The target was a DUF5082 domain-containing protein from Furfurilactobacillus rossiae: MLEQAESKARAFKSGLSDSRWRGQRRQAFDQSFSKVTGAIKRDVDQNKENKTSVQHKITELEHQKSSLERAISRLESAME

The starting design was a 73-residue minibinder: DSSDPIRRDIRRRKDTIKLIRDFLAYWEKELKVLGDDDDDDDDEVKVLKKFIKAMRQIVPLLVEATSVDAALL

Predicted complex (target, then binder):
Amino acid sequence: MLEQAESKARAFKSGLSDSRWRGQRRQAFDQSFSKVTGAIKRDVDQNKENKTSVQHKITELEHQKSSLERAISRLESAME
Amino acid sequence: DSSDPIRRDIRRRKDTIKLIRDFLAYWEKELKVLGDDDDDDDDEVKVLKKFIKAMRQIVPLLVEATSVDAALL
């Protein structure tokens, strides 16, 4: 979803250079649009970092679960 | 707290959505004023129509991404 949003903004931006629109209103538009594209890119980059952090935590929890399962199995075997 | 990065991400994205909606509201008003007197081939009108179309497609994507991140809290 974020990647699609960034892609749509980029596609619009690439078409903007073909326009003959000039002047102070164009400059004001460009400044505002630059803020928008910068914000979208920052959100995409931060989201990627957050997803990586969540995956590392999931992997750690899976390791802890496996360790507990092995400990339980050893205890059950000892009780037989 | 492990949820702080997710909360910051959500806050930042909400700010981005507000920025885009304010930008849309401003330029939609400008286009309405221009539309009575201008041809669709005017470069300003053409760019603004494409911009509004693109941003209207982007906002729902950002809103949905915010809802997905909020579910992680």

The site was mostly helical. On the target, Phe12, Leu16, Trp21, Phe29, Phe33 and Val36 formed a hydrophobic patch, with Arg25 at one edge and polar residues such as Asp43 and Asn50 farther along. The binder laid two helices across this surface. All structures and binding outcomes here came from computed predictions, with none measured.

## Variant 1: E30D, Q57M

The binder's Glu30 formed a salt bridge with target Arg25, and its Gln57 hydrogen-bonded to target Lys8. The predicted consequence of E30D and Q57M was weakened binding, so the starting design was kept. The shorter Asp30 retained the bridge, while Met57 only rested against the lysine. Losing that hydrogen bond may have contributed.

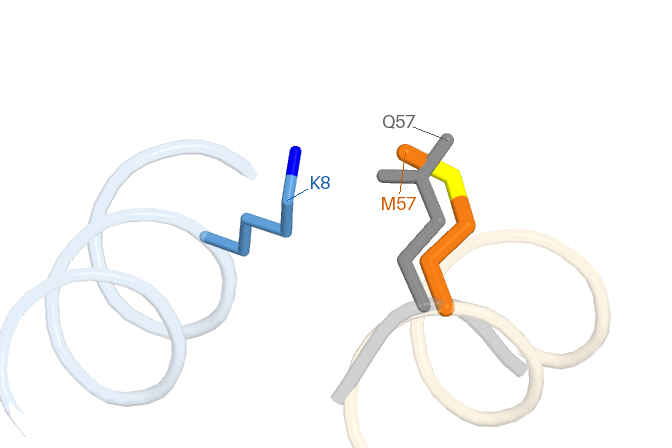
Q57M beside target Lys8, with the old side chain gray, the new one orange and target residues blue. Only one of the repeated predictions is pictured each time, with dashes for its possible hydrogen bonds; the description keeps to bonds found in a majority of the models.

## Variant 2: L19I, F23Q

The binder's Leu19 touched target Lys35 and Val36, and its Phe23 lay against target Phe29, Ser32, Phe33 and Val36. For the L19I, F23Q variant, the interface was predicted to bind about as before, and the starting design stayed. Ile19 kept both contacts. Gln23 left the aromatic rings but hydrogen-bonded to target Ser32, perhaps an even trade.

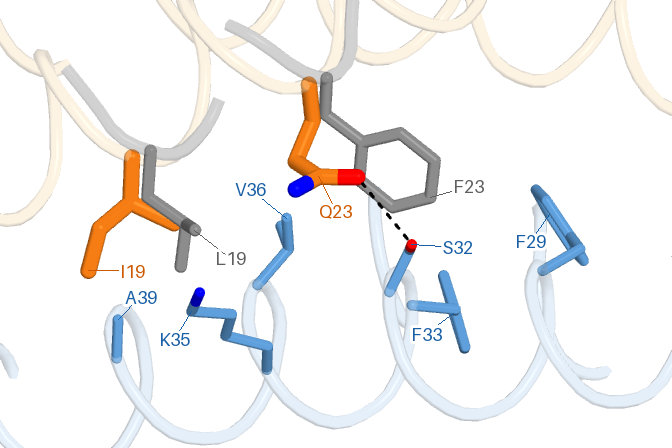
F23Q and L19I near target Phe29, Ser32, Phe33, Lys35 and Val36.

## Variant 3: R13H, L19A, K50Y

On the binder, Arg13 touched target Leu2, Leu19 met target Lys35 and Val36, and Lys50 leaned on target Phe12. The predicted effect of R13H, L19A and K50Y was roughly neutral, and none was adopted. His13 added a hydrogen bond to target Asp43, Tyr50 stayed on the phenylalanine, and Ala19 only grazed the valine. Position 19 apparently needed little bulk, unless other gains masked its loss.

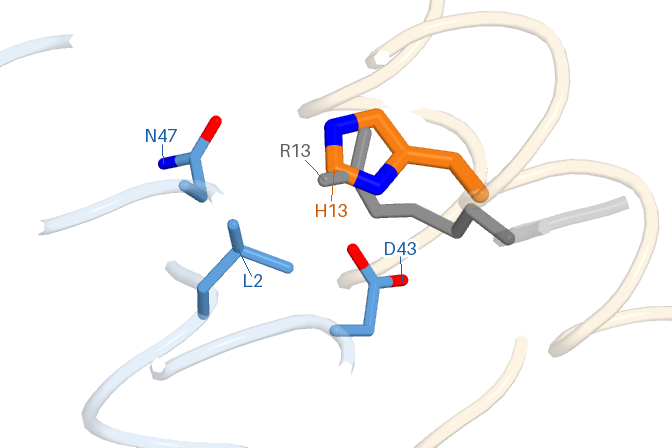
R13H with target Leu2, Asp43 and Asn47.

## Variant 4: D1S, F23Y, K50G

The binder's Asp1 had no lasting target contact. Its Phe23 lay against target Phe29, Ser32, Phe33 and Val36, and its Lys50 against target Phe12. The predicted consequence of D1S, F23Y and K50G was greatly strengthened binding, and this became the best design so far.

Ser1 remained free, and Tyr23 lay along target Ser32, Lys35 and Val36. Gly50 hardly reached target Phe12, which now met binder Ala54, while binder Trp27 gained a hydrogen bond to target Ser32. Removing the lysine may have let the helices settle differently, but no mutation was tested alone.

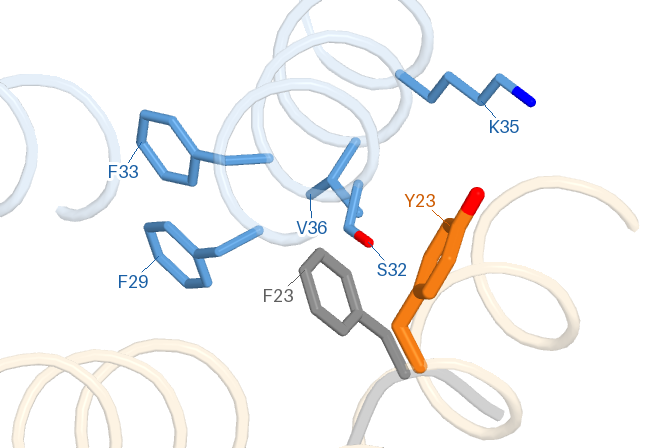
F23Y among target Phe29, Ser32, Phe33, Lys35 and Val36.

## Variant 5: L19I, L48F, F51L

The binder's Leu19 touched target Lys35, Leu48 sat against target Trp21 and Phe29, and Phe51 nestled among target Phe12, Phe29 and Phe33. For the L19I, L48F, F51L variant, the interface was predicted to bind far worse, and it was dropped. No reliable complex emerged. Since L19I had been tolerated earlier, crowding at position 48 or lost aromatic packing at 51 seemed likelier causes.

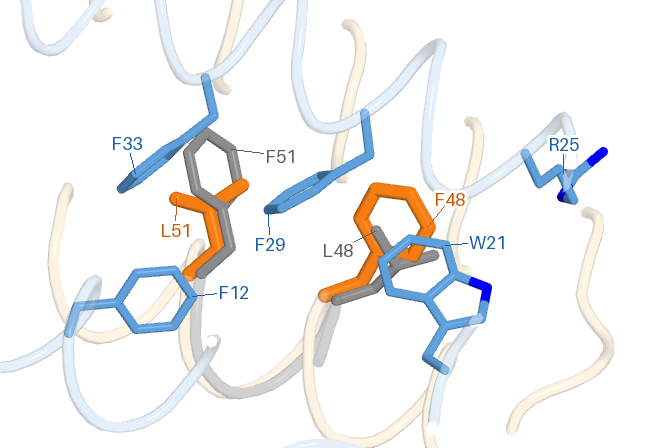
F51L and L48F with target Phe12, Trp21, Phe29 and Phe33.

## Variant 6: R13T, T16V

The binder's Arg13 touched target Leu2, while its Thr16 contacted target Ala39 and hydrogen-bonded to target Asp43. The predicted effect of R13T and T16V was positive, and both joined the best design so far.

Thr13 took over hydrogen bonding to the aspartate. Val16, similar in shape to threonine but nonpolar, pressed against target Ala39 and Asp43. Binder Asp9 also gained contacts with target Asn47 and Asn50, including a hydrogen bond to the former. The pair plausibly improved packing while keeping a partner for the target's carboxylate.

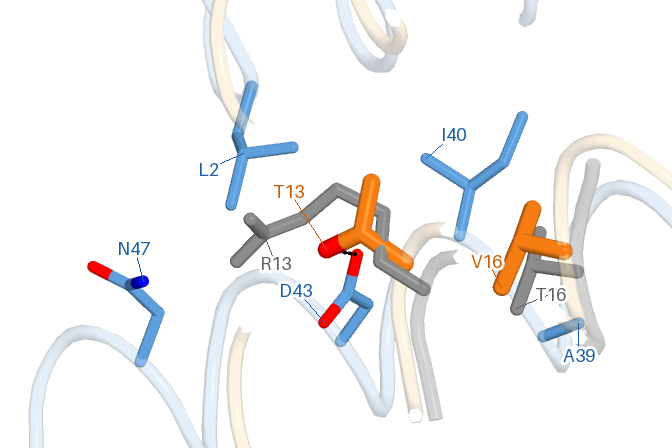
T16V and R13T near target Leu2, Ala39, Asp43 and Asn47.

## Variant 7: R12E, L48Q, E64P

The binder's Arg12 formed a salt bridge with target Asp43, Leu48 met target Trp21 and Phe29, and Glu64 touched target Met1. The predicted consequence of R12E, L48Q and E64P was severely weakened binding, and all were discarded. The complex could not be modelled confidently. Each mutation carried a plausible cost: an acid facing an acid, a polar amide in the hydrophobic patch, and a proline within a helix.

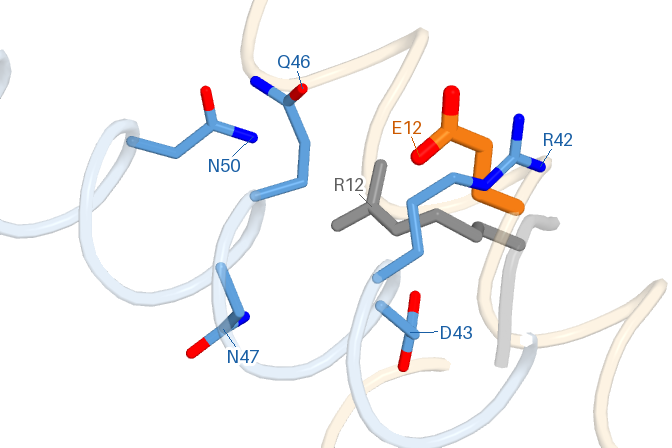
R12E near target Arg42, Asp43 and Gln46.

## Variant 8: Y23A, D42G, Q57E

The binder's Tyr23 lay along target Ser32, Lys35 and Val36, its loop residue Asp42 had no steady partner, and its Gln57 touched target Lys8. For the Y23A, D42G, Q57E variant, the interface was predicted to bind much the same, so it was not adopted. Ala23 kept only glancing contacts, Gly42 made none, and Glu57 formed a salt bridge with the lysine. Either the tyrosine ring mattered little, or gains such as that bridge offset its removal.

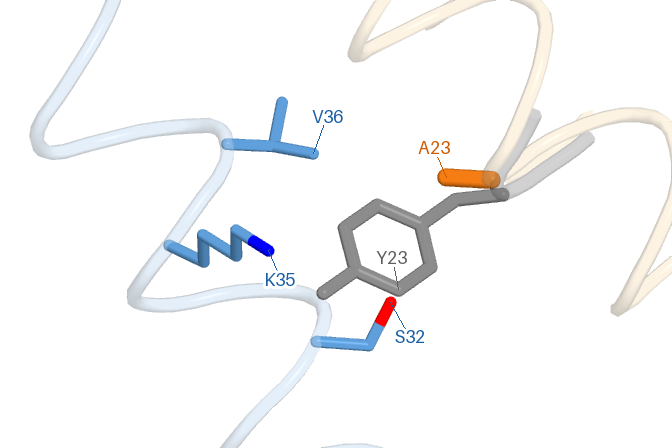
Y23A with target Ser32, Lys35 and Val36.

## Variant 9: P5L, I20T, D42G

The binder's Pro5 touched target Asn50, Ile20 touched target Val36, and Asp42 had no regular contact. The predicted effect of P5L, I20T and D42G was about neutral, leaving the best design so far unchanged. Leu5 and Thr20 kept the same partners, and Gly42 stayed free. These contacts seemed to tolerate some variation in size and polarity.

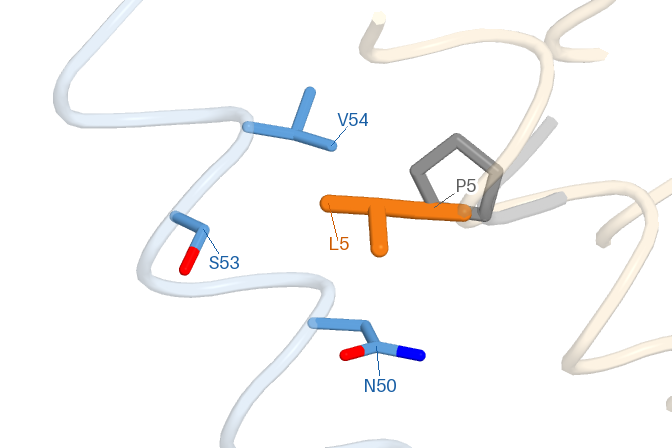
P5L near target Asn50, Ser53 and Val54.

## Variant 10: Y23S, E44F, L61W

The binder's Tyr23 contacted target Ser32, Lys35 and Val36. Its Glu44 lay on target Trp21 and paired with target Arg25, and its Leu61 met target Gln4, Ala5 and Lys8. The predicted consequence of Y23S, E44F and L61W was much weaker binding, and the variant was rejected.

The binder moved. Ser23 hydrogen-bonded to target Ser32, Phe44 met target Arg25, Arg26 and Phe29, and Trp61 ended up at target Val54 and Lys57. The lost salt bridge and the bulky rings may have disfavored the original placement.

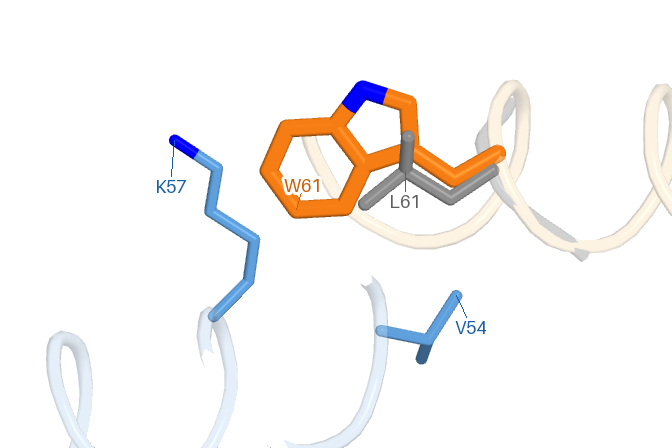
L61W in an overlay with target Val54 and Lys57.

## Variant 11: D9N, Y23S, E30V

The binder's Asp9 hydrogen-bonded to target Asn47 and Asn50 and paired with target Lys51. Its Tyr23 covered target Ser32, Lys35 and Val36, and its Glu30 paired with target Arg25. For the D9N, Y23S, E30V variant, the interface was predicted to bind worse, so it was set aside. Asn9 kept the hydrogen bond to target Asn50, Ser23 bonded to target Ser32, and Val30 merely brushed the arginine. Removing two salt bridges probably contributed.

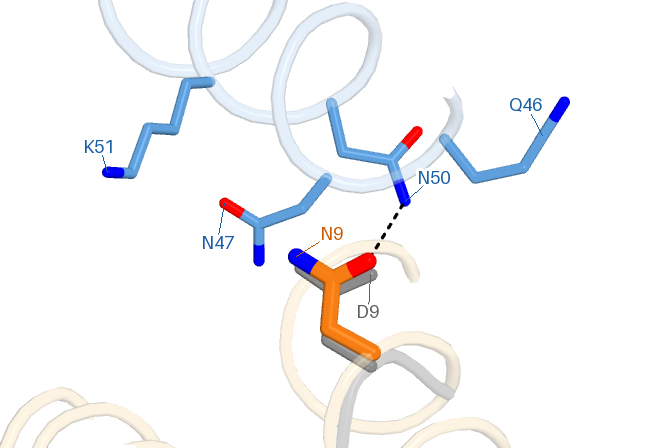
D9N with target Gln46, Asn47, Asn50 and Lys51.

## Variant 12: Y23E, G50S, E64K

The binder's Tyr23 touched target Ser32, Lys35 and Val36, Gly50 skimmed target Phe12, and Glu64 met target Met1. The predicted effect of Y23E, G50S and E64K was negative, and none was kept. Glu23 gained a hydrogen bond to the serine and a salt bridge to the lysine, and Lys64 stayed on the methionine. Ser50 contacted target Phe12, while binder Ala54 lost it. That exchange may have hurt, though the contacts gave no clear explanation.

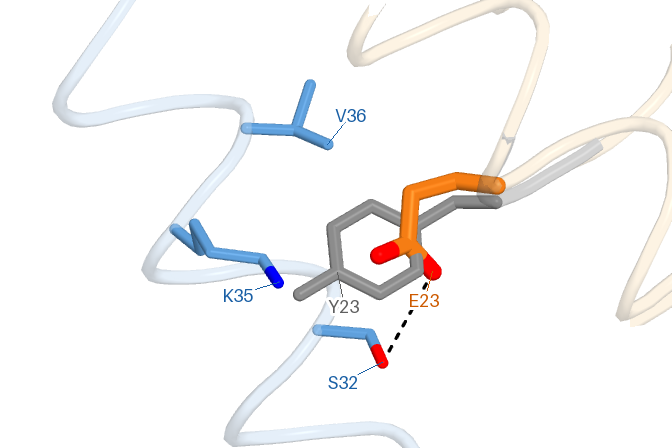
Y23E beside target Ser32, Lys35 and Val36.

## Variant 13: L19Y, V47I, I58Y

The binder's Leu19 lightly touched target Lys35, Val36 and Ala39. Its Val47 fitted among target Leu16, Trp21 and Phe29, and its Ile58 against target Ala5, Lys8 and Ala9. The predicted consequence of L19Y, V47I and I58Y was sharply weakened binding, and they were dropped. No dependable placement was found. All three added bulk, and a tyrosine facing two small alanines may have held the helices apart.

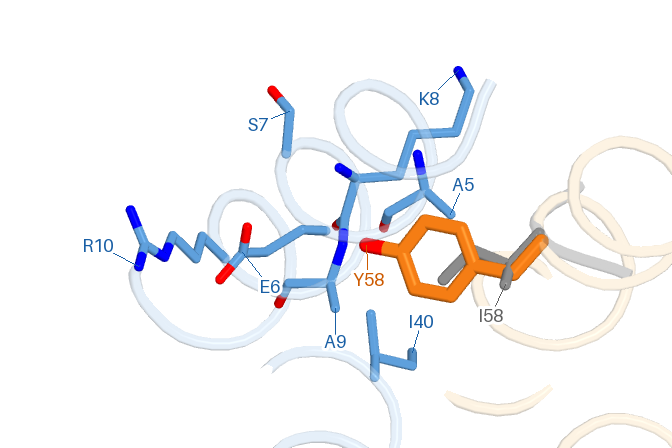
I58Y in an overlay with target Ala5, Lys8 and Ala9.

## Variant 14: R12T, E44L, V47T

The binder's Arg12 paired with target Asp43, Glu44 contacted target Trp21 and Arg25, and Val47 met target Leu16, Trp21 and Phe29. For the R12T, E44L, V47T variant, the interface was predicted to bind far worse, and it was discarded. The binder's position was uncertain. The mutations removed the charges behind two salt bridges and brought a hydroxyl to the hydrophobic patch, any of which could have been costly.

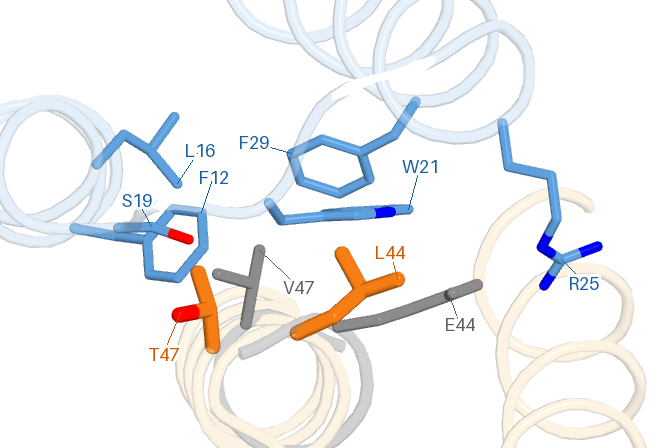
V47T and E44L in an overlay with target Leu16, Trp21, Arg25 and Phe29.

## Variant 15: E44Q, L48H, D69E

The binder's Glu44 and Asp69 formed salt bridges with target Arg25 and Lys51 respectively, and its Leu48 touched target Trp21 and Phe29. The predicted effect of E44Q, L48H and D69E was strongly negative, so none was retained.

The binder shifted, and both bridges disappeared. Gln44 met target Arg22, Arg26 and Ile72, while Glu69 hydrogen-bonded to target Asn47. His48 kept its aromatic neighbors and bonded to target Asp30. Glutamine resembles glutamate in size, hinting that charge mattered at position 44.

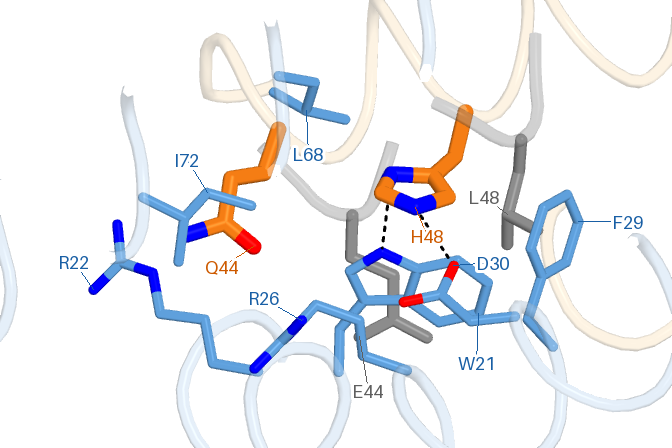
E44Q and L48H in an overlay with target Trp21, Arg22, Arg26, Phe29 and Asp30.

## Variant 16: L34M, E44I, L62V

The binder's Leu34 grazed target Arg25, Glu44 paired with that arginine and lay on target Trp21, and Leu62 touched target Ala5. The predicted consequence of L34M, E44I and L62V was greatly weakened binding, and the variant was rejected. Modelling gave no trustworthy complex. As with the other replacements of Glu44, the missing carboxylate was a plausible cause, though never isolated.

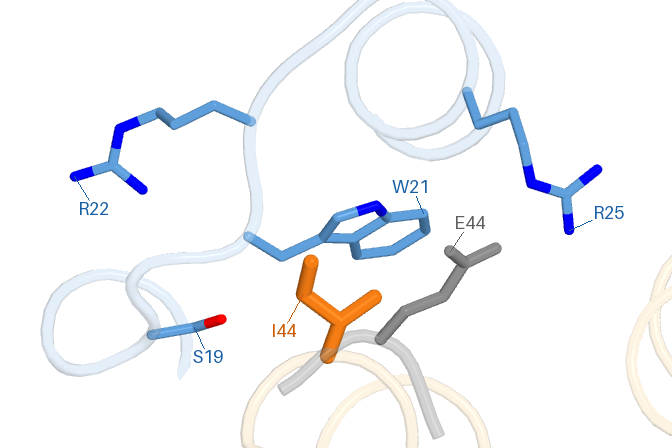
E44I in an overlay with target Ser19, Trp21, Arg22 and Arg25.

## Variant 17: D42G, S67A

Neither Asp42 nor Ser67 of the binder had a steady target contact. For the D42G, S67A variant, the interface was predicted to bind far worse, and it was not kept. The new residues also made no lasting contact, yet the binder shifted and its Asp9 lost target Asn50 and Lys51. D42G had been tolerated twice, and the local contacts did not explain this result.

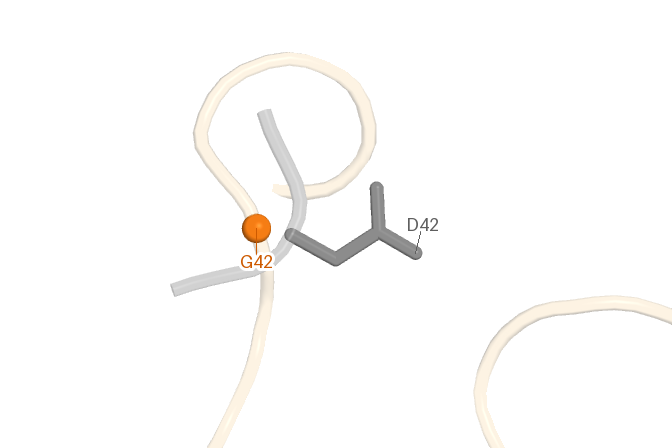
D42G in an overlay, with no target residue close enough to draw.

## The final design

Variant 6 was the best overall, carrying D1S, R13T, T16V, F23Y and K50G. It had a confidently modelled interface and was predicted to bind far better than the start.

Its sequence was: SSSDPIRRDIRRTKDVIKLIRDYLAYWEKELKVLGDDDDDDDDEVKVLKGFIKAMRQIVPLLVEATSVDAALL

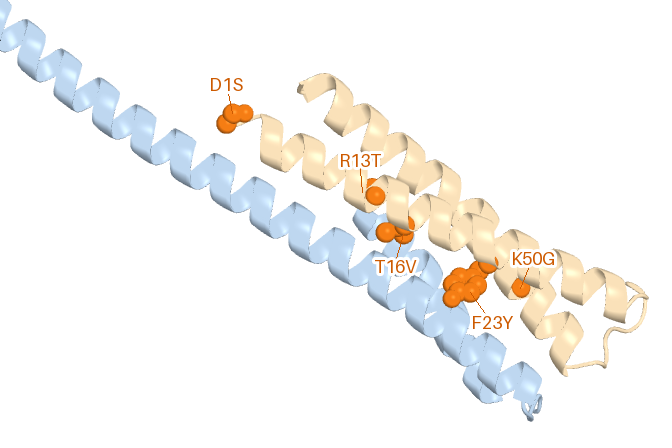
The final complex, with the target pale blue, the binder pale orange and side chains that differ from the start as orange spheres.

## What the target wanted

The predictions favored closely fitting hydrophobic side chains: binder Val47, Leu48 and Phe51 on the target's aromatic patch, with Trp27 alongside, and Ile58 and Leu61 against the target's first helix. Around these they favored complementary charges, with binder Glu30 and Glu44 facing target Arg25, binder Arg12 facing target Asp43, and binder Asp9 and Asp69 facing target Lys51.

The predicted gains came with a small hydrogen-bond donor at binder position 13 paired with valine at 16, and with tyrosine at 23 accompanied by glycine at 50 and serine at 1. Binder positions 5, 19 and 20 tolerated some substitutions, as did 23, although its serine and glutamate variants scored worse.

The predictions argued against removing the acid at binder position 44, changing size or polarity at 47, 48 and 51, and placing large rings at 58 or 61. Because mutations always came in groups, these preferences remained inferences about individual positions.